User: The target is a NUDIX hydrolase from Hyphomicrobiales: MIPPSTTLMEKKKNRLDDGRYLQVAALAYRVEHDDLQVLLVTSRRTRRWVLPKGWPIPGKTLPEAAKQEAWEEAGIKGHIQPEPVGCYFYQKNDMGKNKDKTGLFRVAVYALAFSHQEKNWPECKERSLEWVSPEIAAARVREPDLQKLLAAFPAYIAHKNP

The starting design is an 89-residue minibinder: MEIILRNNRAIVYENVFPIKNKKGKTYRLRLRIVVFIDKKDNKPKVFGISAVLIEVSKGGKTATIYVSTLKKDLEEGKKIVEEVKKKYQ

Here is the predicted structure of the unmutated complex.
């Protein structure tokens, strides 16, 4: 659980010129049994399939922050790409205990080439993890732009590794 | 094509074509088509076509994976979209 004061300060620092809040996500991928797979995790509260994501971290680049979230949420280590694959948007209208999370968000997505998974990591007991093909991942997430990004990911990887 | 996943948001179709080049090397060309169901009108909208050429090695080891979207596959995908629309009218 993120302390309210820390979350509020991060939202202030990460507000874009258009009023949206910036977050970062890691799209971890691997080749397993001749198949391209990507990693999804369940969100804590709604238990929806999502990418590991979080706020930018002061003193770190955006891809470095996304890599940190992959480790914290899924225990994943690897090599993160410096340029984003793309972005997606979501709106959070939850007026519950975390009011500072209400708003329109833009999530920058960075591809992370999987190396290994740690045995223990901060959120290992809080989230389910699944490695699936990009096409299956696109069908499981709910955000339309994320669905499109995942469905296009095989083409992105093909262009990066000609 | 076979349906490998269907839920209230998406349908994923797959077809796999065996390919053997002139040197006798065997590949699998895996075509997948992702169709999203638009929540506003409950109608299928094709989003993506994935074509992967998978080299099949002797001994069962993982082959090199190539992931590409071909222009030809995109036009073929448009035809498949119309077929899918007929099926789900």
């Amino acid at each position: 659980m993120i302390p309210p004061s820390t979350t509020l300060m991060e939202k202030k620092k990460n507000r874009l010129d258009d009023g949206r809040y910036l977050q970062v996500a890691a799209l971890a991928y691997r080749v397993e049994h001749d198949d391209l797979q990507v990693l999804l995790v369940t969100s804590r509260r709604t238990r929806r399939w999502v990418l590991p994501k979080g706020w930018p971290i002061p003193g770190k680049t955006l891809p470095e922050a996304a890599k940190q979230e992959a480790w914290e949420e899924a225990g994943i280590k690897g090599h993160i790409q410096p340029e984003p694959v793309g972005c997606y948007f979501y709106q959070k209208n939850d007026m519950g205990k975390n009011k500072d999370k209400t708003g329109l968000f833009r999530v920058a997505v960075y591809a992370l080439a999987f190396s290994h998974q740690e045995k223990n990591w901060p959120e290992c007991k809080e989230r389910s993890l699944e490695w699936v093909s990009p096409e299956i991942a696109a069908a499981r997430v709910r955000e339309p732009d994320l669905q499109k990004l995942l469905a296009a990911f095989p083409a992105y990887i093909a262009h990066k590794n000609p | 094509m076979e349906i490998i996943l269907r839920n209230n948001r998406a349908i994923v179709y797959e077809n796999v074509f065996p390919i053997k080049n002139k040197k006798g090397k065997t590949y699998r060309l895996r075509l997948r088509i992702v169709v999203f169901i638009d929540k506003k009108d409950n109608k299928p909208k094709v989003f993506g076509i994935s074509a992967v050429l998978i080299e099949v090695s002797k001994g069962g080891k993982t082959a090199t994976i190539y992931v590409s979207t071909l222009k030809k596959d995109l036009e073929e995908g448009k035809k498949i979209v119309e077929e899918v629309k007929k099926k789900y009218q």

Where does it sit?

Expert: The binder lays its strands across a mostly helical patch. There the target offers acidic Glu135, nonpolar Ile136, Ala138, Ala139 and Pro154, and basic Arg140 and Lys148, with Asp34 and Asp35 to one side. All structures and outcomes here are computed: each verdict rests on a prediction of the interface, with no experiment behind it.

User: What happens to a binder mutant with L5K and R30E?

Expert: Predicted affinity decreases. In the starting design, Leu5 on strand 1 rests against the target's Ile136 and Ala139, and Arg30 on strand 3 forms a salt bridge with its Asp35. The mutant has no reliable pose. Glutamate might repel Asp35, but either edit could be responsible.

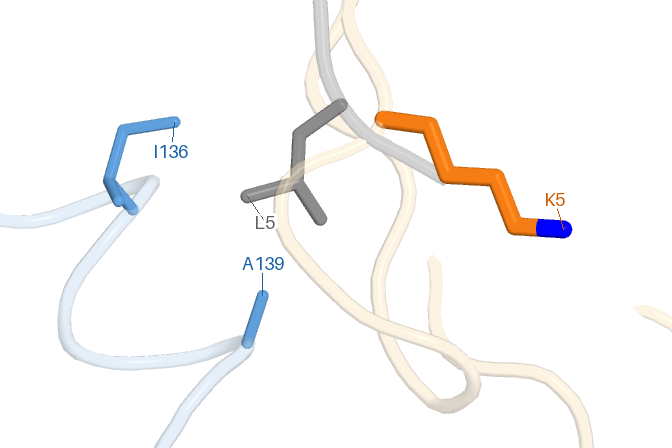
L5K overlaid on the earlier pose near Ile136 and Ala139, with the old side chain gray, the new one orange and target residues blue. Each close-up shows one of several predicted models, with close polar atoms joined by dashes; the text follows the consensus of the predictions, so the two can differ.

User: How about A63S with V67N, both on strand 5?

Expert: This pair also lowers predicted affinity. Ala63 has no lasting target contact, while Val67 lies against the target's Pro154. A polar asparagine may suit that ring poorly, though the mutant's placement is too uncertain to tell.

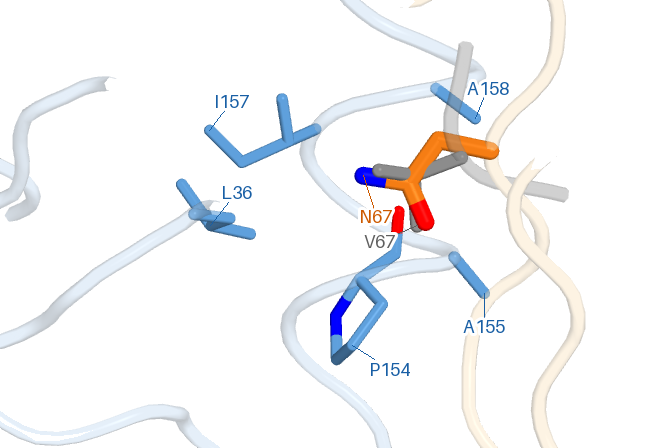
V67N overlaid on the earlier pose near the target's Pro154, Ala155 and Ala158.

User: And V67K alone?

Expert: Predicted affinity decreases, again without a dependable pose. The starting design may rely on valine's nonpolar contact with the target's Pro154, which would fit both substitutions so far.

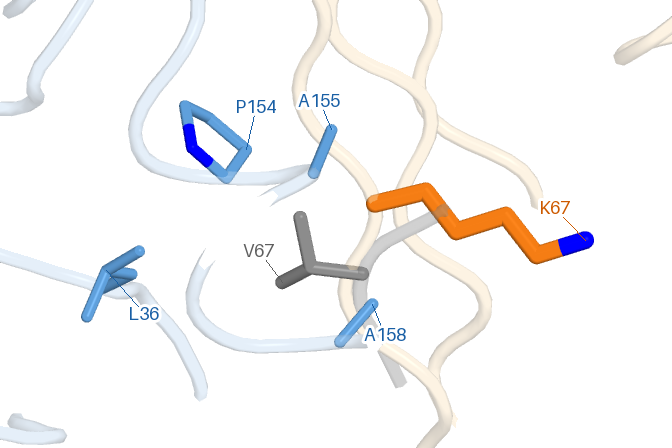
V67K overlaid on the earlier pose beside the target's Leu36, Pro154 and Ala155.

User: What does L5K do by itself?

Expert: It is enough to decrease predicted affinity. No trustworthy pose emerges, but lysine replaces a leucine touching the target's Ile136 and Ala139, and a positive charge may be unwelcome so near its Arg140.

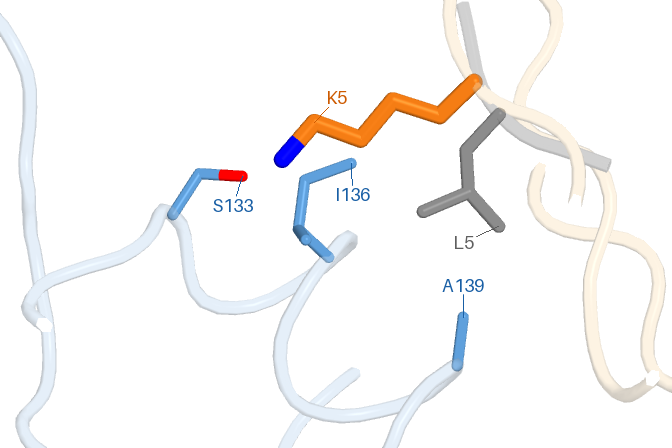
L5K overlaid on the earlier pose with the target's Ser133, Ile136 and Ala139.

User: What about N7Q plus R28V?

Expert: Predicted affinity decreases, so the starting design remains the running best. Asn7 on strand 1 hydrogen-bonds to the backbone of the target's Ala139, and Arg28 on strand 3 pairs with its Asp34. Glutamine changes the reach and valine removes the charge, but with no settled pose their effects cannot be separated.

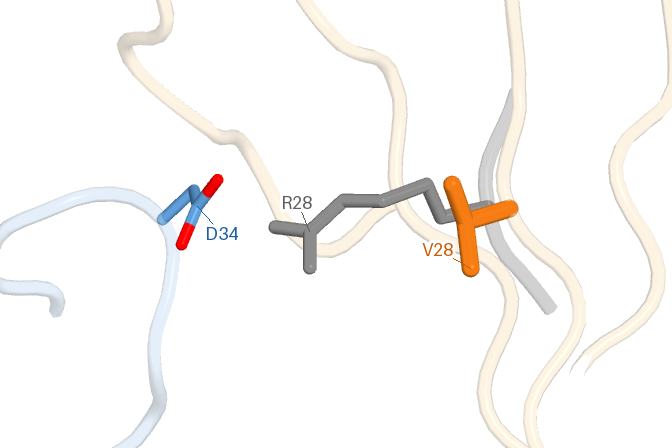
R28V overlaid on the earlier pose next to the target's Asp34.

User: How does V52Y, on strand 4, fare?

Expert: Predicted affinity increases sharply, and this mutant becomes the running best. Val52 makes no consistent target contact. Tyrosine reaches the target's Glu135 and Pro154, packing against both and hydrogen-bonding to Glu135, so a long ring with a polar tip seems to suit this spot.

Other contacts shift too. The binder's Arg32 trades a hydrogen bond to the target's Ser133 for a salt bridge with Asp35, Arg30 bonds to the Asp34 backbone, and Ile4 meets Ile136.

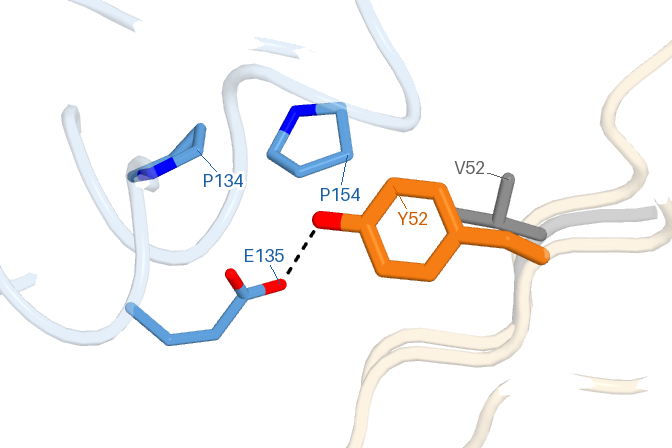
V52Y with the target's Pro134, Glu135 and Pro154.

User: On that background, what do L5E and V67K do?

Expert: Together they increase predicted affinity, and both are carried forward. Like leucine, Glu5 touches the target's Ile136, but it adds packing and a salt bridge with Arg140. That suggests lysine's charge was the earlier problem here. Val67 now only grazes the target, and Lys67 holds no contact, perhaps explaining why it is tolerated this time. Glu5 is the likelier contributor, though it is not isolated.

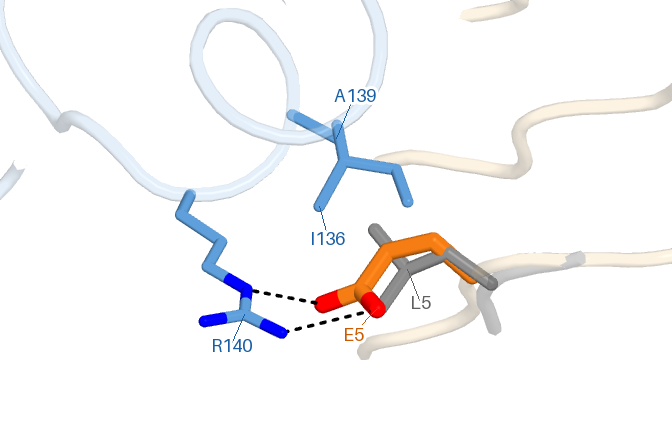
L5E beside the target's Ile136, Ala139 and Arg140.

User: What about L70M, on strand 5?

Expert: Predicted affinity is essentially unchanged, and Leu70 stays. Leucine lies against the target's Ala151 and Ala152, whereas methionine finds no regular partner. That packing appears dispensable.

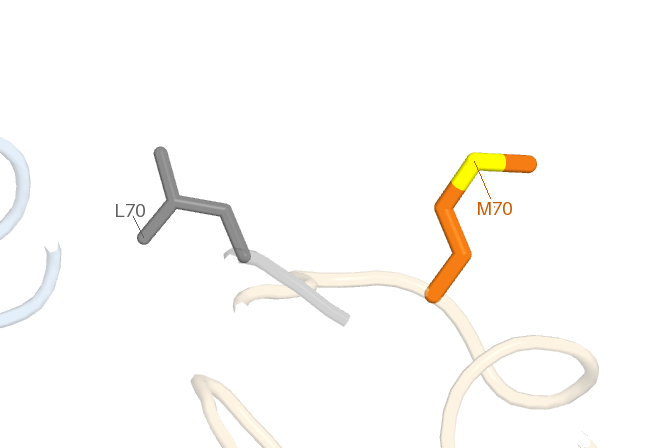
L70M with the old binder overlaid on the new pose and no target residue close enough to draw.

User: And R32Q, on strand 3?

Expert: There is a large decrease in predicted affinity. Arg32 forms salt bridges with the target's Asp35 and Glu135. Glutamine still packs against Glu135 and gains a hydrogen bond to Ser133, but it is neutral. These acidic residues seem to need a positive partner.

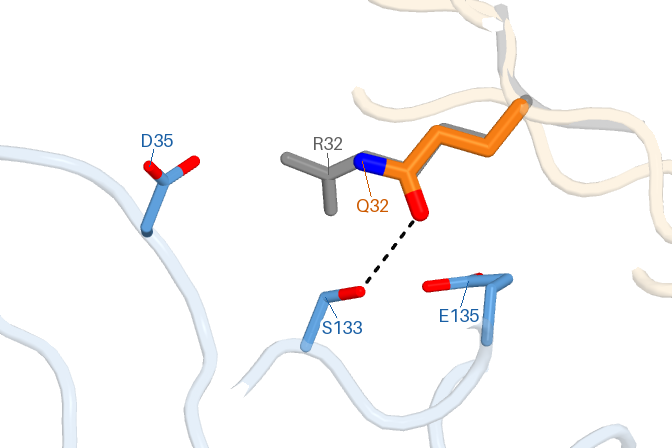
R32Q among the target's Asp35, Ser133 and Glu135.

User: What comes of Y66L with S68W?

Expert: Predicted affinity holds about level, so neither strand 5 edit is kept. Position 66 has no persistent target contact as tyrosine or leucine. Ser68 touches the target's Pro154, but tryptophan loses that contact and its bulk finds no replacement.

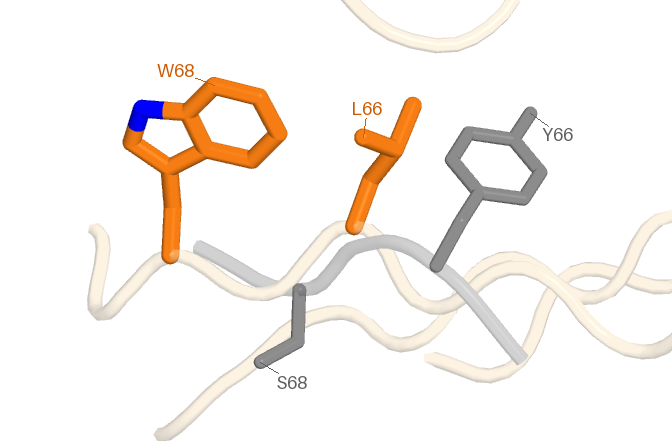
S68W and Y66L with the old binder overlaid on the new pose and no target residue within drawing range.

User: What if the binder takes Y52N?

Expert: Predicted affinity decreases. Tyrosine's hydrogen bond to the target's Glu135 and its packing against Glu135 and Pro154 disappear, and the binder's Ser50 stops packing against Glu135 too. Asparagine can donate hydrogen bonds but, like valine, is probably too short.

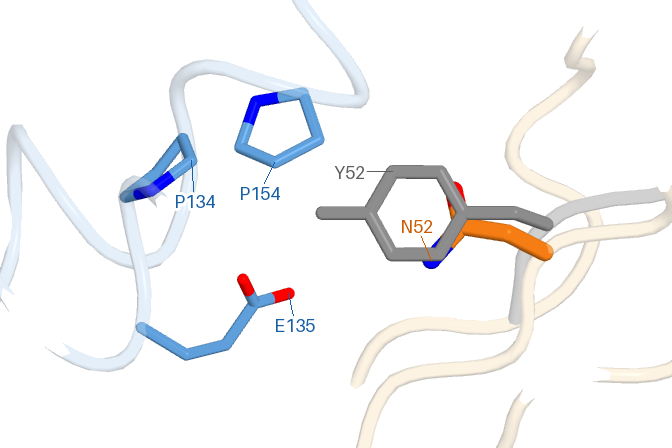
Y52N near the target's Pro134, Glu135 and Pro154.

User: How about F36S and I65T?

Expert: Predicted affinity decreases steeply. Phe36 on strand 3 lies against the target's Ala139 and Gln147, while Ile65 on strand 5 just brushes its Leu36, Pro154 and Ala158. Neither smaller, polar replacement maintains contact. Losing the ring may matter more, but the pair cannot establish that.

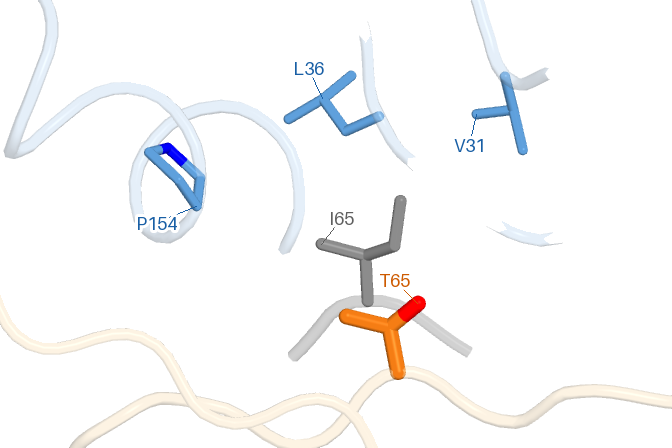
I65T with the target's Val31, Leu36 and Pro154.

User: What about S68T with K72R?

Expert: These leave predicted affinity about where it is, and neither is kept. Thr68 gives up serine's contact with the target's Pro154, again at no evident cost. Position 72, in a binder loop, engages the target with neither basic side chain.

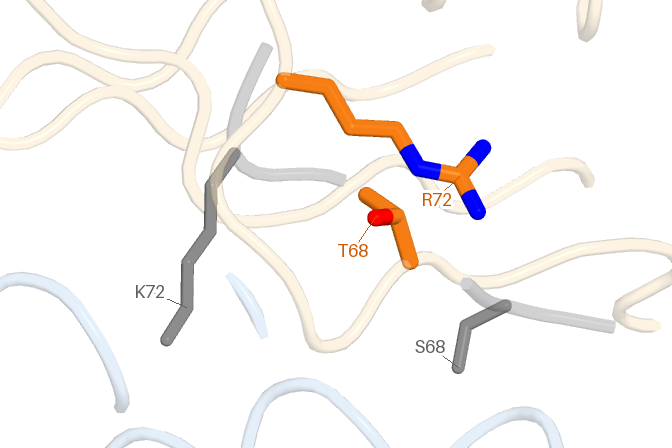
S68T and K72R with the old binder overlaid on the new pose and no target residue near enough to show.

User: And R32I together with F36Y?

Expert: The decrease in predicted affinity is large, and the mutant cannot be placed reliably. Isoleucine cannot make arginine's salt bridges with the target's Asp35 and Glu135, which echoes R32Q. Tyrosine adds a hydroxyl to the ring that lay against its Ala139 and Gln147, but that edit's own effect is unknown.

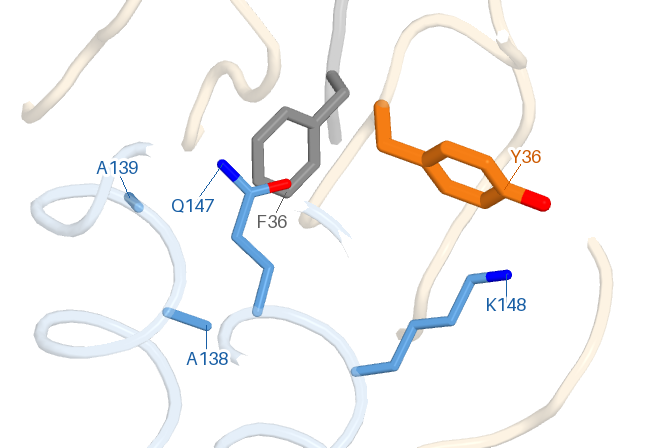
F36Y near the target's Ala138, Ala139, Gln147 and Lys148.

User: What do V46E and Y66V do?

Expert: Predicted affinity increases, and both join the running best. Val46 on strand 4 has no stable contact, whereas glutamate packs against the target's Lys148 and forms a salt bridge with it. Position 66 still lacks a partner, so Glu46 is the more plausible cause, though it is not tested alone.

The binder's Phe36 also gains the target's Lys148 and Ala151 as Phe47 lets go of them, and Arg30 adds a salt bridge with Asp34.

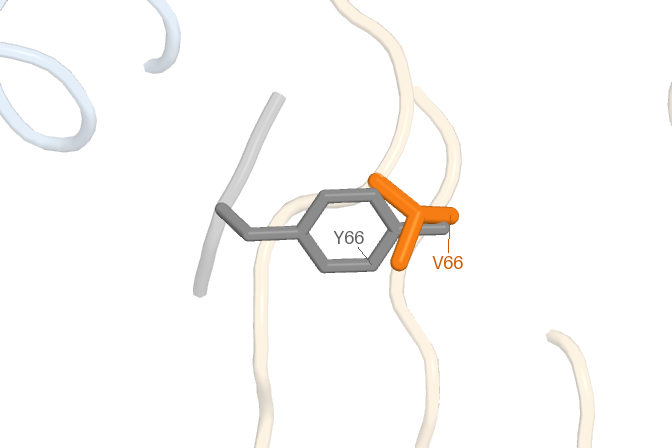
Y66V with the old binder overlaid on the new pose and no target residue close enough to appear.

User: What happens with E5L and E46V?

Expert: Restoring these original residues decreases predicted affinity. Leu5 touches the target's Arg140 but cannot pair with its charge, and Val46 loses the target's Lys148, as does the binder's Phe36. Val66 is still present, so the result supports the glutamates as a pair without dividing the credit.

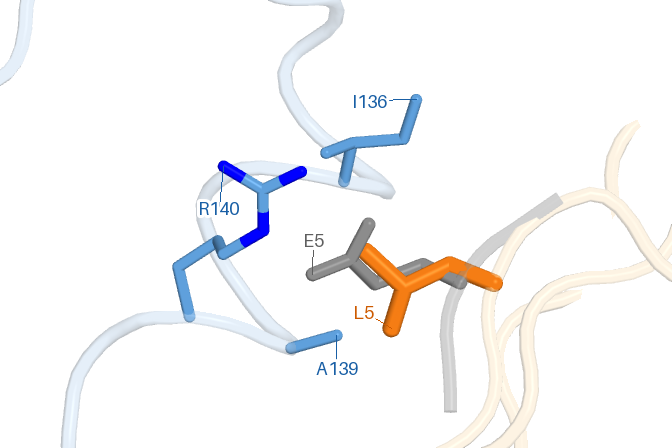
E5L alongside the target's Ile136, Ala139 and Arg140.

User: And G48Y with S57K, both on strand 4?

Expert: Predicted affinity decreases, and neither is kept. Gly48 has no steady partner, while tyrosine packs against the target's Lys148, Ala151 and Ala152. Position 57 stays out of contact either way. The binder's Ser68 loses the target's Pro154 and Ser50 gains it, but the contacts do not explain the decline.

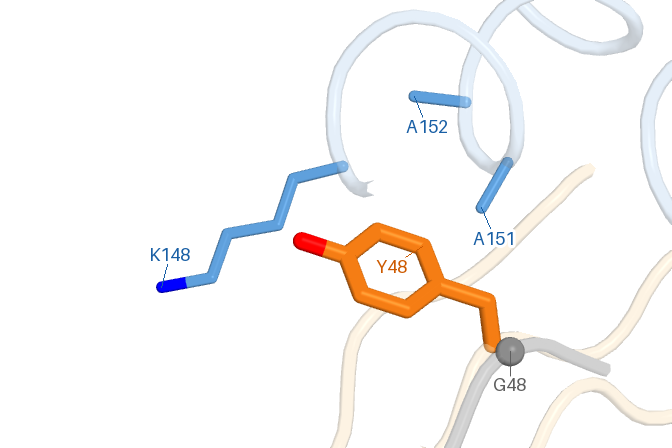
G48Y against the target's Lys148, Ala151 and Ala152.

User: Which design is best overall?

Expert: The one carrying L5E, V46E, V52Y, Y66V and V67K. Its predicted affinity is far above the starting design's, and its modelled interface is confident.

Its sequence is: MEIIERNNRAIVYENVFPIKNKKGKTYRLRLRIVVFIDKKDNKPKEFGISAYLIEVSKGGKTATIVKSTLKKDLEEGKKIVEEVKKKYQ

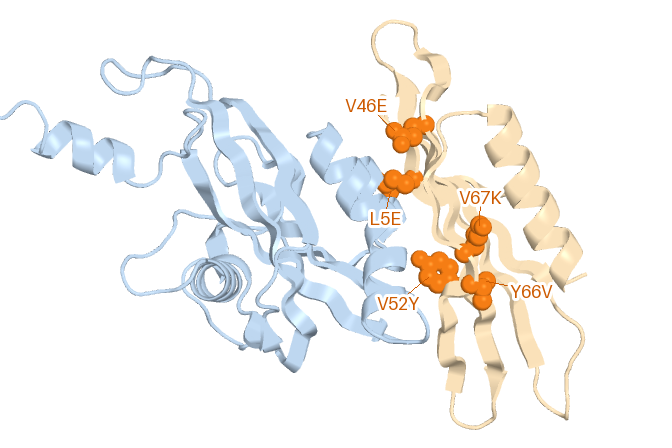
The final complex, with the target pale blue, the binder pale orange and side chains that differ from the start as orange spheres.

User: So what does this target want from a binder?

Expert: The predictions favor a binder that surrounds the target's Glu135. The clearest evidence is for tyrosine at binder position 52, long enough to pack and hydrogen-bond there, and arginine at 32, bridging Glu135 and Asp35. They also favor glutamates at 5 and 46, facing the target's Arg140 and Lys148, although these are supported only in combined edits.

With less direct evidence, they favor keeping Arg30 opposite the target's Asp34 and Asp35, Asn7 at its Ala139 backbone, and the Phe36 ring against its Ala138, Gln147, Lys148 and Ala151. Binder positions 66, 68, 70 and 72 appear tolerant of the changes tried, while 67 seems to depend on the rest of the design.

The predictions argue against lysine at 5, a neutral residue at 32 and a short side chain at 52. Extra packing is no guarantee either, since the mutant with Tyr48 gains contacts and still loses predicted affinity.